The target is a secretion system C-terminal sorting domain-containing protein from Ignavibacteriales.

Target sequence: MYAVLDQENAITEIHEDNNKGYNILGVSPVLGLEDAANILPEDYALYQSYPNPFNPSTTIKYSIPNSDIVNIKVFDILGREVAVLLNEYKPAGTYNIEFNASRFASGVYFYQLHSGNFVETKKMVLLK

Starting nanobody binder, numbered sequentially: QVQLVESGGGLVQAGGSLRLSCAASGSISNIFSMGWYRQAPGKERELVAAIAIDDYTIYADSVKGRFTISRDNAKNTVYLQMNSLKPEDTAVYYCNFQAFVIRGGDTSVESYWGKGTPVTVSS

Co-folded model of the target and the binder:
């Protein structure tokens, strides 16, 4: 079991205004923990945004197990690409990115994560 | 080559009703939205109604309360129930499906359109 931050290594900083996350490498000092898994993700994941419904901001959580380019796009119900939230290299880790929809109309939106061969889309509802 | 096929258009008197249907001739994966647009002579095509895969709907203001969009997941079919029809509803009605498509590791939105079904509402 692995529950302790690695105080010997630098915490990888997130440099984006609305994409904050942690890449924490740690070694447990607790005797008897054999869990070699770090807090680094084992798999890609795109999580349901929270809050949902939202007004005007929601947070999108995602995980990448390999350092790579991460693209996050937002589409409306008519299939128009209405935002690109992220299109940049990210170290392996778990991240949060904010979507601020203050200039958008109430409705259903879809957000899509693309990194490497992983593609996943989820729905979010803006209620103003 | 998937085709969208509209049906249910025609001539109707003001105050009448019509039900439009649209179905795909084959399989379309990853549909997230279905909708109806219309184009009257000399006007631009405009949205009438759309329905997301989770049944969230949107309507043009001019048709709210009179038109109802619905769908049948099992058949990849979208419907438009048009009640209390007015002469200004006269147009060619087009169905539209939107799907997420992956090509060579890219994902894009692909639109599918019907050829249109004319609706004429007489006074």
């Amino acid at each position: 079991m692995y529950a302790v931050l690695d105080q010997e290594n630098a915490i990888t900083e997130i440099h984006e205004d609305n994409n904050k996350g942690y890449n924490i490498l740690g070694v447990s000092p607790v005797l008897g923990l054999e869990d070699a898994a770090n807090i680094l993700p084992e798999d890609y994941a795109l999580y349901q945004s929270y809050p949902n419904p939202f007004n005007p901001s929601t947070t999108i959580k995602y995980s990448i197990p390999n350092s790579d380019i991460v693209n996050i796009k937002v589409f409306d119900i008519l299939g128009r690409e209405v935002a690109v939230l992220l299109n940049e290299y990210k170290p392996a880790g778990t991240y949060n990115i904010e979507f601020n929809a203050s200039r958008f109309a109430s409705g259903v939106y879809f957000y899509q994560l693309h990194s490497g061969n992983f593609v996943e889309t989820k729905k979010m509802v803006l209620l103003k | 080559q998937v085709q969208l096929v509209e049906s249910g258009g025609g001539l109707v008197q003001a105050g009448g009703s019509l039900r439009l249907s649209c179905a795909a001739s084959g399989s379309i994966s990853n549909i997230f939205s279905m909708g109806w647009y219309r184009q009257a002579p000399g006007k631009e095509r405009e949205l009438v109604a759309a329905i997301a895969i989770d049944d969230y709907t949107i309507y043009a203001d001019s048709v709210k309360g009179r038109f109802t969009i619905s769908r049948d997941n099992a058949k990849n079919t979208v419907y438009l129930q048009m009640n209390s029809l007015k002469p200004e509803d006269t147009a060619v009605y087009y169905c539209n499906f939107q799907a997420f498509v992956i090509r060579g590791g890219d994902t894009s939105v692909e639109s599918y359109w019907g050829k249109g079904t004319p609706v004429t509402v007489s006074s």

All structures and binding outcomes here are computer predictions, not measurements.

## Round 1: CDR2

Characterise the binding outcome of Y56K in the binder.

Prediction: Greatly impaired binding. Y56 rests against the target's I77, G107 and V108, and with lysine there the model finds no reliable binding arrangement. A flexible, charged side chain is probably a poor substitute for a broad ring on this nonpolar patch.

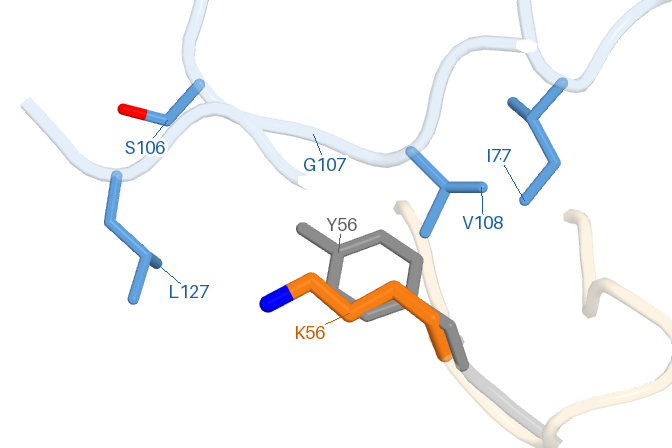
Y56K near target I77, G107 and V108, with the old side chain gray, the new one orange and target residues blue. Dashes in these pictures mark polar contacts in a single prediction; the text goes by what most predictions agree on, which may be fewer bonds.

## Round 2: CDR1

Would one anticipate the S33G variant to bind less well than the best design so far?

Prediction: Yes, far weaker binding is anticipated. S33 hydrogen-bonds to the backbone of target I77, whereas the glycine variant has no dependable placement. Removing the hydroxyl likely costs that bond, and glycine may also loosen the loop.

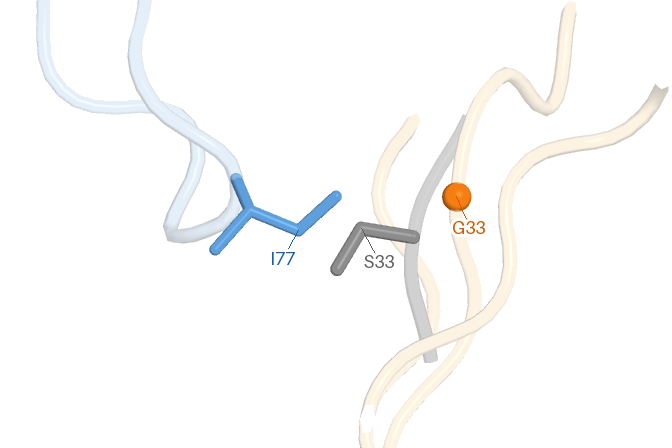
S33G beside target I77.

## Round 3: CDR3

Does pairing F100L with I102L weaken or strengthen the association with the target?

Prediction: It weakens it greatly. F100 lies against the target's F75, F110 and T121, and I102 meets target V119. The double variant cannot be docked convincingly. Leucine may fill the aromatic patch less well than phenylalanine, but the effects of the two swaps cannot be separated.

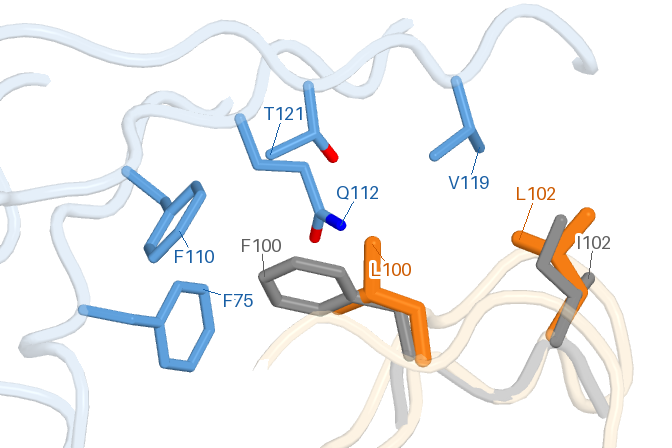
F100L and I102L overlaid on the earlier pose, near target F75, F110, V119 and T121.

## Round 4: CDR1 and CDR3

Is the nanobody a worse binder after F32L and Q98F?

Prediction: Yes, it binds far worse. F32 touches the target's I77, G79 and F110, while Q98 contacts target L78 and hydrogen-bonds to its backbone. No trustworthy complex emerges for the variant. One swap removes a ring and the other a hydrogen-bonding amide, and either could be responsible.

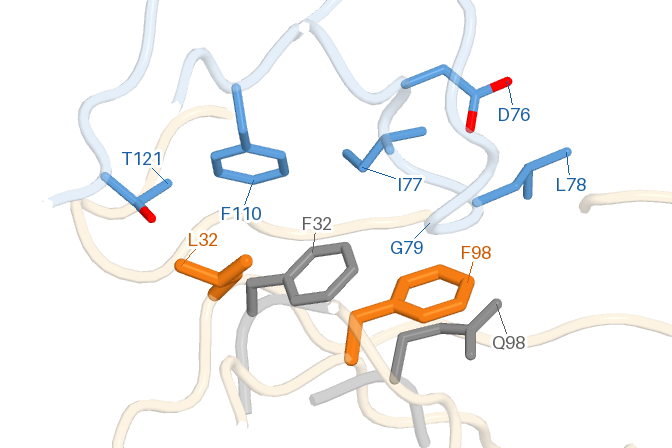
F32L and Q98F around target I77, L78, G79 and F110.

## Round 5: CDR2

In which direction does I58E push binding?

Prediction: Sharply downward. I58 nestles against the target's I77 and L78, and the model cannot settle on a position for the glutamate variant. These hydrocarbon side chains offer a carboxylate nothing in return for the water it would shed, which plausibly explains the loss.

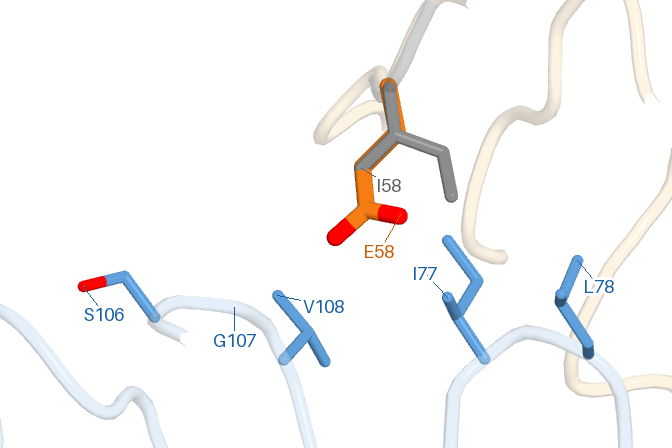
I58E overlaid on the earlier pose, beside target I77 and L78.

## Round 6: CDR1 and CDR2

Characterise the binding outcome of F32I with D54Q.

Prediction: Severely impaired binding. F32 meets the target's I77, G79 and F110, and D54 forms a salt bridge with target K123. The variant's placement is uncertain. Isoleucine lacks the flat aromatic face and glutamine lacks the charge, so both may contribute.

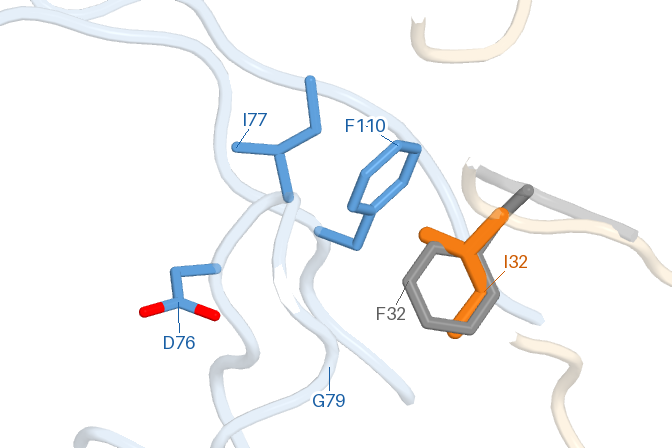
F32I overlaid on the earlier pose, near target I77, G79 and F110.

## Round 7: CDR3

Would one anticipate G105Y to bind less well than the best design so far?

Prediction: Yes, weaker binding is anticipated. The backbone of G105 hydrogen-bonds to target H114. Tyrosine keeps that bond and adds contact with the target's H114 and G116, so the contacts do not explain the decline. The loop may need glycine's freedom to bend. The starting design remains the best so far.

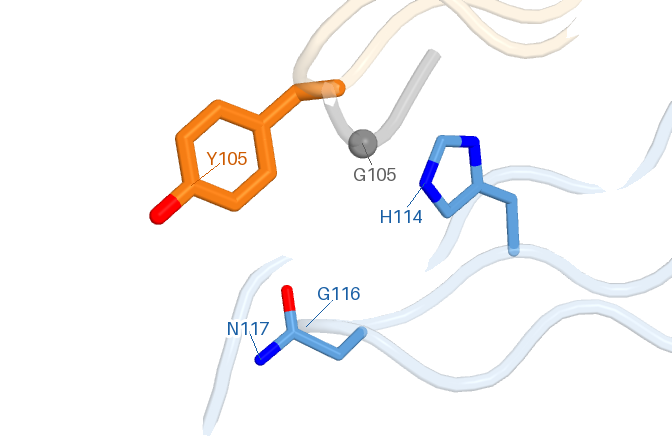
G105Y beside target H114, G116 and N117.

## Round 8: CDR2

Does A52D weaken or strengthen the association?

Prediction: It strengthens it. A52 touches target I77. Aspartate preserves that contact and adds a salt bridge to target K123, the lysine that the binder's D54 also pairs with. The gain probably comes from a side chain short enough to fit and charged to match its neighbour. A52D is carried forward.

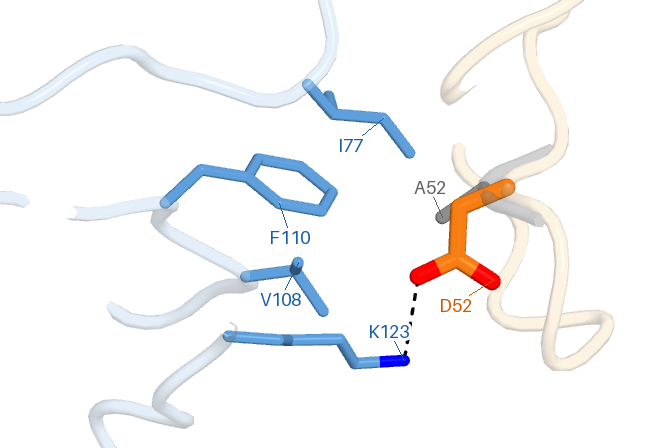
A52D near target I77 and K123.

## Round 9: CDR2

Is the nanobody a worse binder after D52Y than the best design so far?

Prediction: Yes, it binds much worse. Tyrosine still meets target I77 and reaches target F110, but gives up the salt bridge to target K123. The binder shifts, bringing its F32 against target L78 and its I53 against target F110 and T121. Meanwhile, its S33 loses both the hydrogen bond and the contact with target I77, and its L47 leaves target L78.

Alanine also lacks the charge, yet allows those S33 and L47 interactions to be largely in place, so the ring's bulk is probably part of the problem.

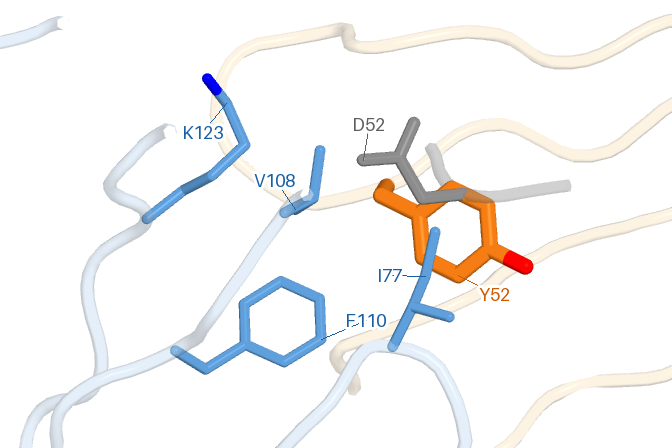
D52Y among target I77, F110 and K123.

## Round 10: CDR3

In which direction does F100Y push binding?

Prediction: Steeply downward. F100 sits against the target's F75, F110 and T121, and adding just a hydroxyl leaves no credible docked arrangement. This suggests a snug, largely nonpolar site with no room or hydrogen-bond partner for the extra group.

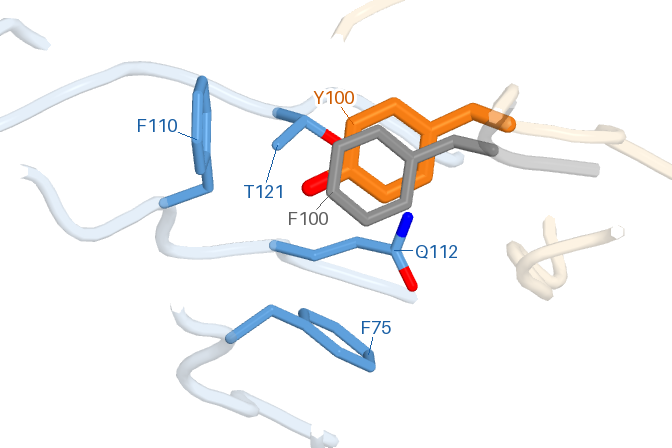
F100Y overlaid on the earlier pose, near target F75, F110 and T121.

## Round 11: CDR1 and CDR2

Characterise the binding outcome of S33T with I53V.

Prediction: Improved binding. Like serine, T33 touches target I77 and hydrogen-bonds to its backbone. Binder position 53 makes no lasting target contact as either isoleucine or valine. The contacts therefore leave the gain unexplained. Threonine's methyl might steady the hydroxyl, but neither swap is tested alone. Both join A52D in the best design so far.

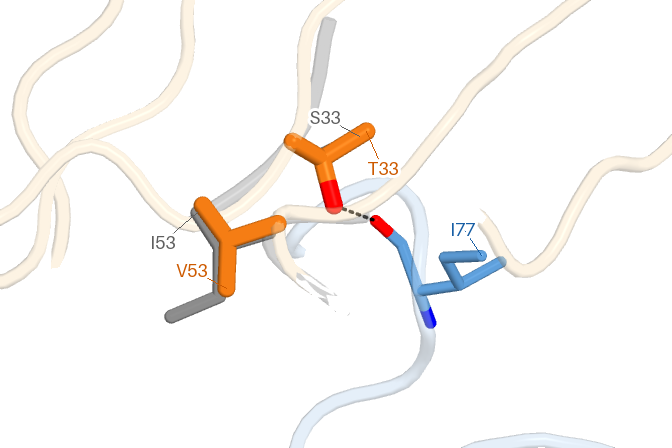
S33T and I53V, with target I77.

## Round 12: CDR1 and CDR3

Would one anticipate F32W with G104Y to bind less well than the best design so far?

Prediction: Yes, much weaker binding is anticipated. F32 contacts the target's G79 and F110, whereas tryptophan keeps F110 but trades G79 for T121. G104 only grazes the target's H114, N117 and V119, while Y104 leans on N117. The binder's Q98 also gains contact with target L78. The larger ring at 32 may fit poorly, or the loop may miss its glycine.

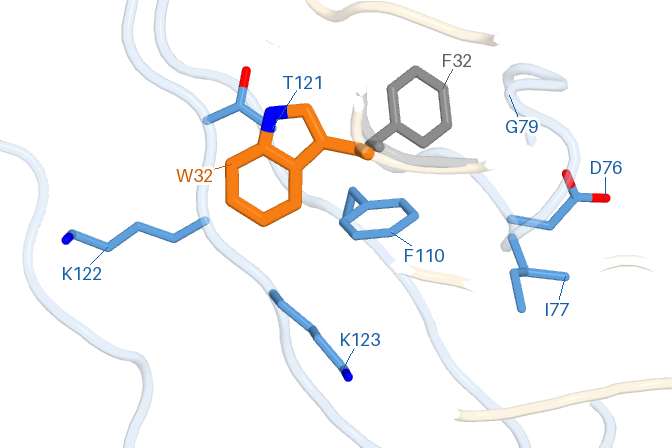
F32W near target G79, F110 and T121.

## Round 13: CDR3

Does S108G weaken or strengthen the association?

Prediction: It does neither to any clear degree. S108 touches target F75 and hydrogen-bonds to target Q112, and glycine keeps neither interaction. Elsewhere, binder D106 gains a salt bridge to target K73, while binder Q98 and I102 settle against target L78 and V119, respectively. These gains may offset the loss. The swap is not kept.

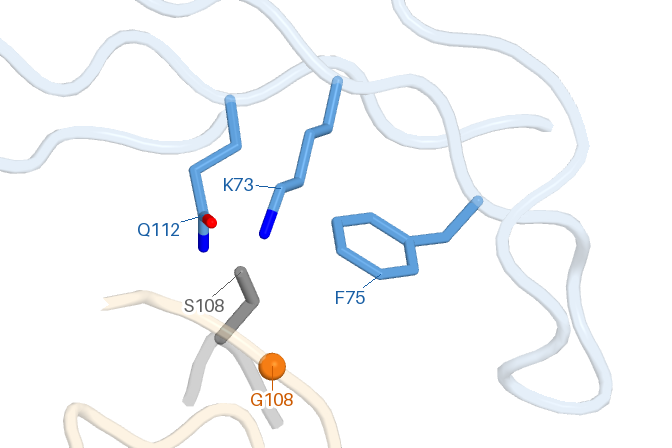
S108G near target K73, F75 and Q112.

## Round 14: CDR2 and CDR3

Is the nanobody a worse binder after I58E and Q98F than the best design so far?

Prediction: Yes, it binds far worse. I58 contacts both I77 and L78 of the target, but glutamate retains only I77. F98 lies against target L78 without the hydrogen bond that Q98 makes to its backbone. I58E alone is damaging in the starting design, so it could account for this result, leaving the share of Q98F unknown.

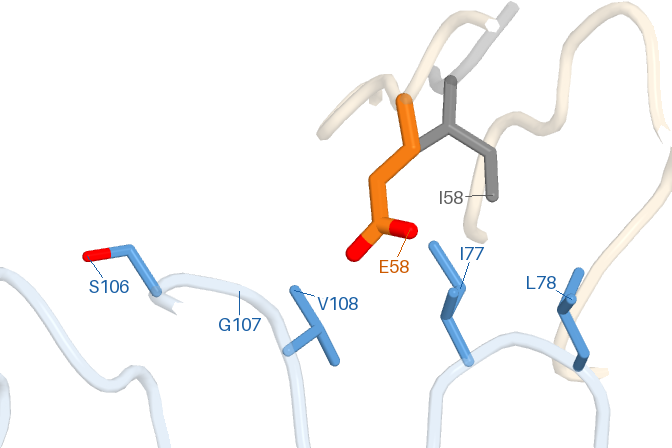
I58E beside target I77 and L78.

## Round 15: CDR3

In which direction does V101W push binding?

Prediction: Downward. V101 merely brushes the target's Q112 and V119, and W101 gains a hydrogen bond to the V119 backbone. Binder I31 picks up target F110 and binder F100 picks up target G79, but binder F32 loses its hold on both. A new bond at the edge seems not to repay the disturbance to central packing.

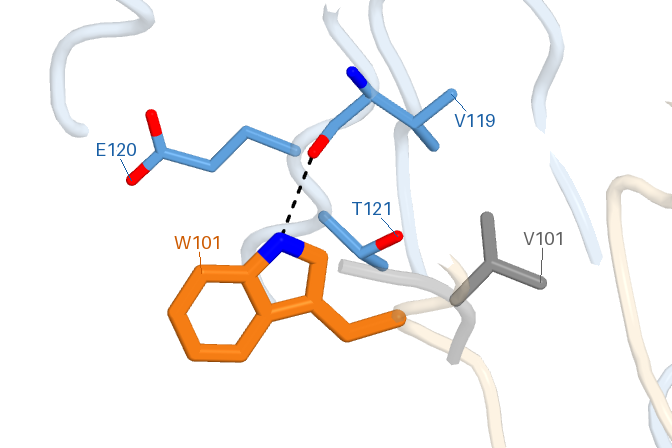
V101W near target V119, E120 and T121, with the old binder overlaid on the new pose.

## Round 16: CDR3

Characterise the binding outcome of F100S with I102L.

Prediction: Heavily impaired binding. F100 covers the target's F75, F110 and T121, while I102 has only a glancing contact with target V119. The variant yields no reliable complex. Replacing the ring with a small polar group is the likelier cause, although I102L is never tested separately.

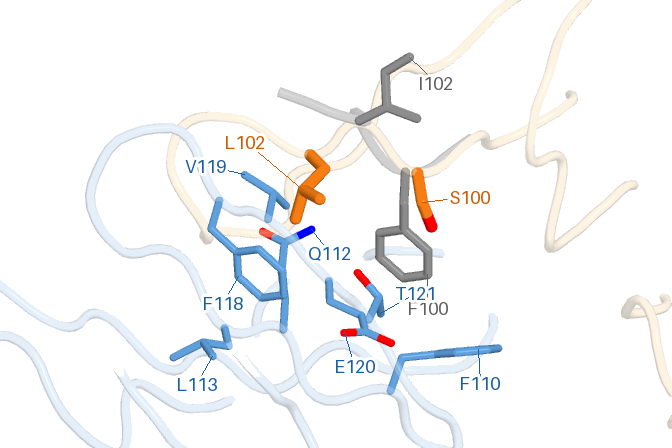
F100S and I102L overlaid on the earlier pose, near target F110, V119 and T121.

## Round 17: CDR3

Would one anticipate G104S with S108R to bind less well than the best design so far?

Prediction: Yes, weaker binding is anticipated. G104 skims the target's H114, N117 and V119, and S108 engages target F75 and Q112, but neither replacement holds a steady contact. The binder shifts, and its I102 meets target V119, its D106 pairs with target K73, and its T107 hydrogen-bonds to target Q112.

Since S108G sheds the serine's contacts at no clear cost, their loss alone seems an insufficient explanation. Arginine's size and charge, or the loss of flexibility at 104, may matter more.

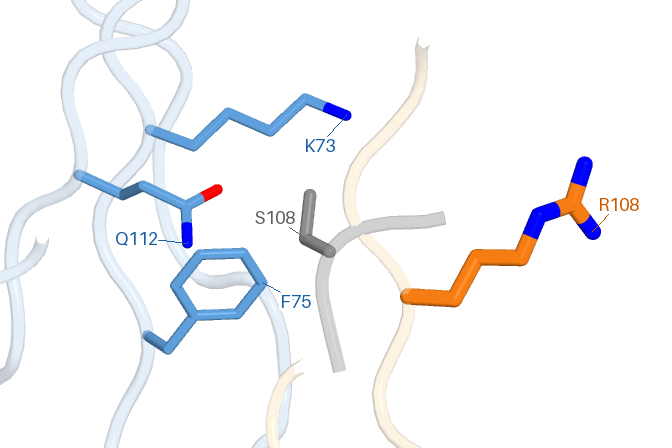
S108R near target K73, F75 and Q112.

## Round 18: CDR2 and CDR3

Does pairing I58W with V109I weaken or strengthen the association?

Prediction: It weakens it greatly. I58 fits against the target's I77 and L78, and V109 against target F75. With both enlarged, the model finds no convincing fit. The swaps remain hydrophobic, so crowding is a plausible cause, though it cannot be assigned to either one.

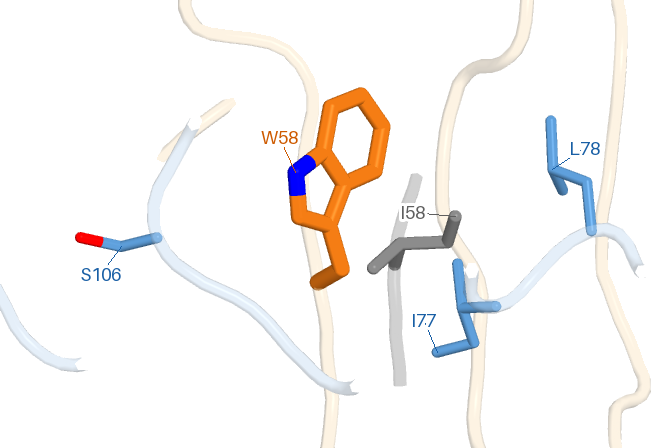
I58W beside target I77 and L78.

## What the target favors

The best design overall carries S33T, A52D and I53V. It is predicted to bind far better than the starting design, through a confidently modelled interface.

Final sequence: QVQLVESGGGLVQAGGSLRLSCAASGSISNIFTMGWYRQAPGKERELVAAIDVDDYTIYADSVKGRFTISRDNAKNTVYLQMNSLKPEDTAVYYCNFQAFVIRGGDTSVESYWGKGTPVTVSS

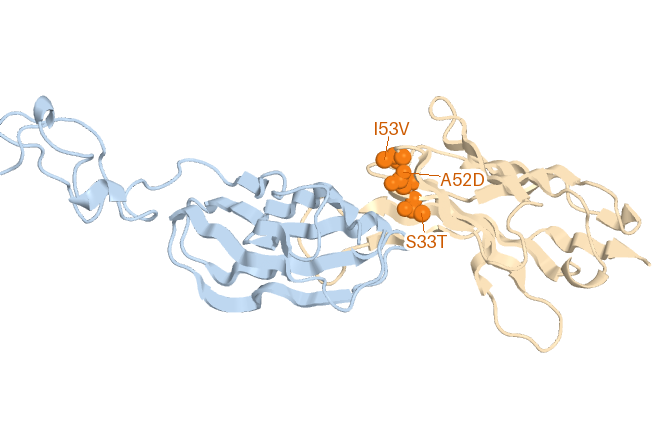
The final complex, with the target pale blue, the binder pale orange and the side chains that differ from the start as orange spheres.

The predictions favor close nonpolar packing around the target loop bearing I77 and L78. Binder Y56 covers target I77 and V108, binder I58 spans I77 and L78, and the framework's L47 adds contact with L78. An aromatic ring appears to suit position 56 and a medium hydrophobic side chain position 58, with lysine and glutamate, respectively, strongly disfavored. The same loop's backbone takes hydrogen bonds from binder positions 33 and 98. The predictions favor a small hydroxyl-bearing residue at 33, and support keeping Q98, though it is changed only in pairs.

On the target's strands, F75, F110 and T121 meet binder F100, which does not tolerate even an added hydroxyl. Binder F32 reaches target G79 and F110, and binder V109 touches target F75. Both are worth retaining, although that evidence also comes from paired swaps.

Negative charge is favored where it can reach target K123, as the aspartates at binder positions 52 and 54 do. At the CDR3 tip, the predictions lean toward keeping G104 and G105, while position 108 accepts serine or glycine. They argue against bulky rings at binder positions 52, 101 and 105, where added contacts come with weaker predicted binding.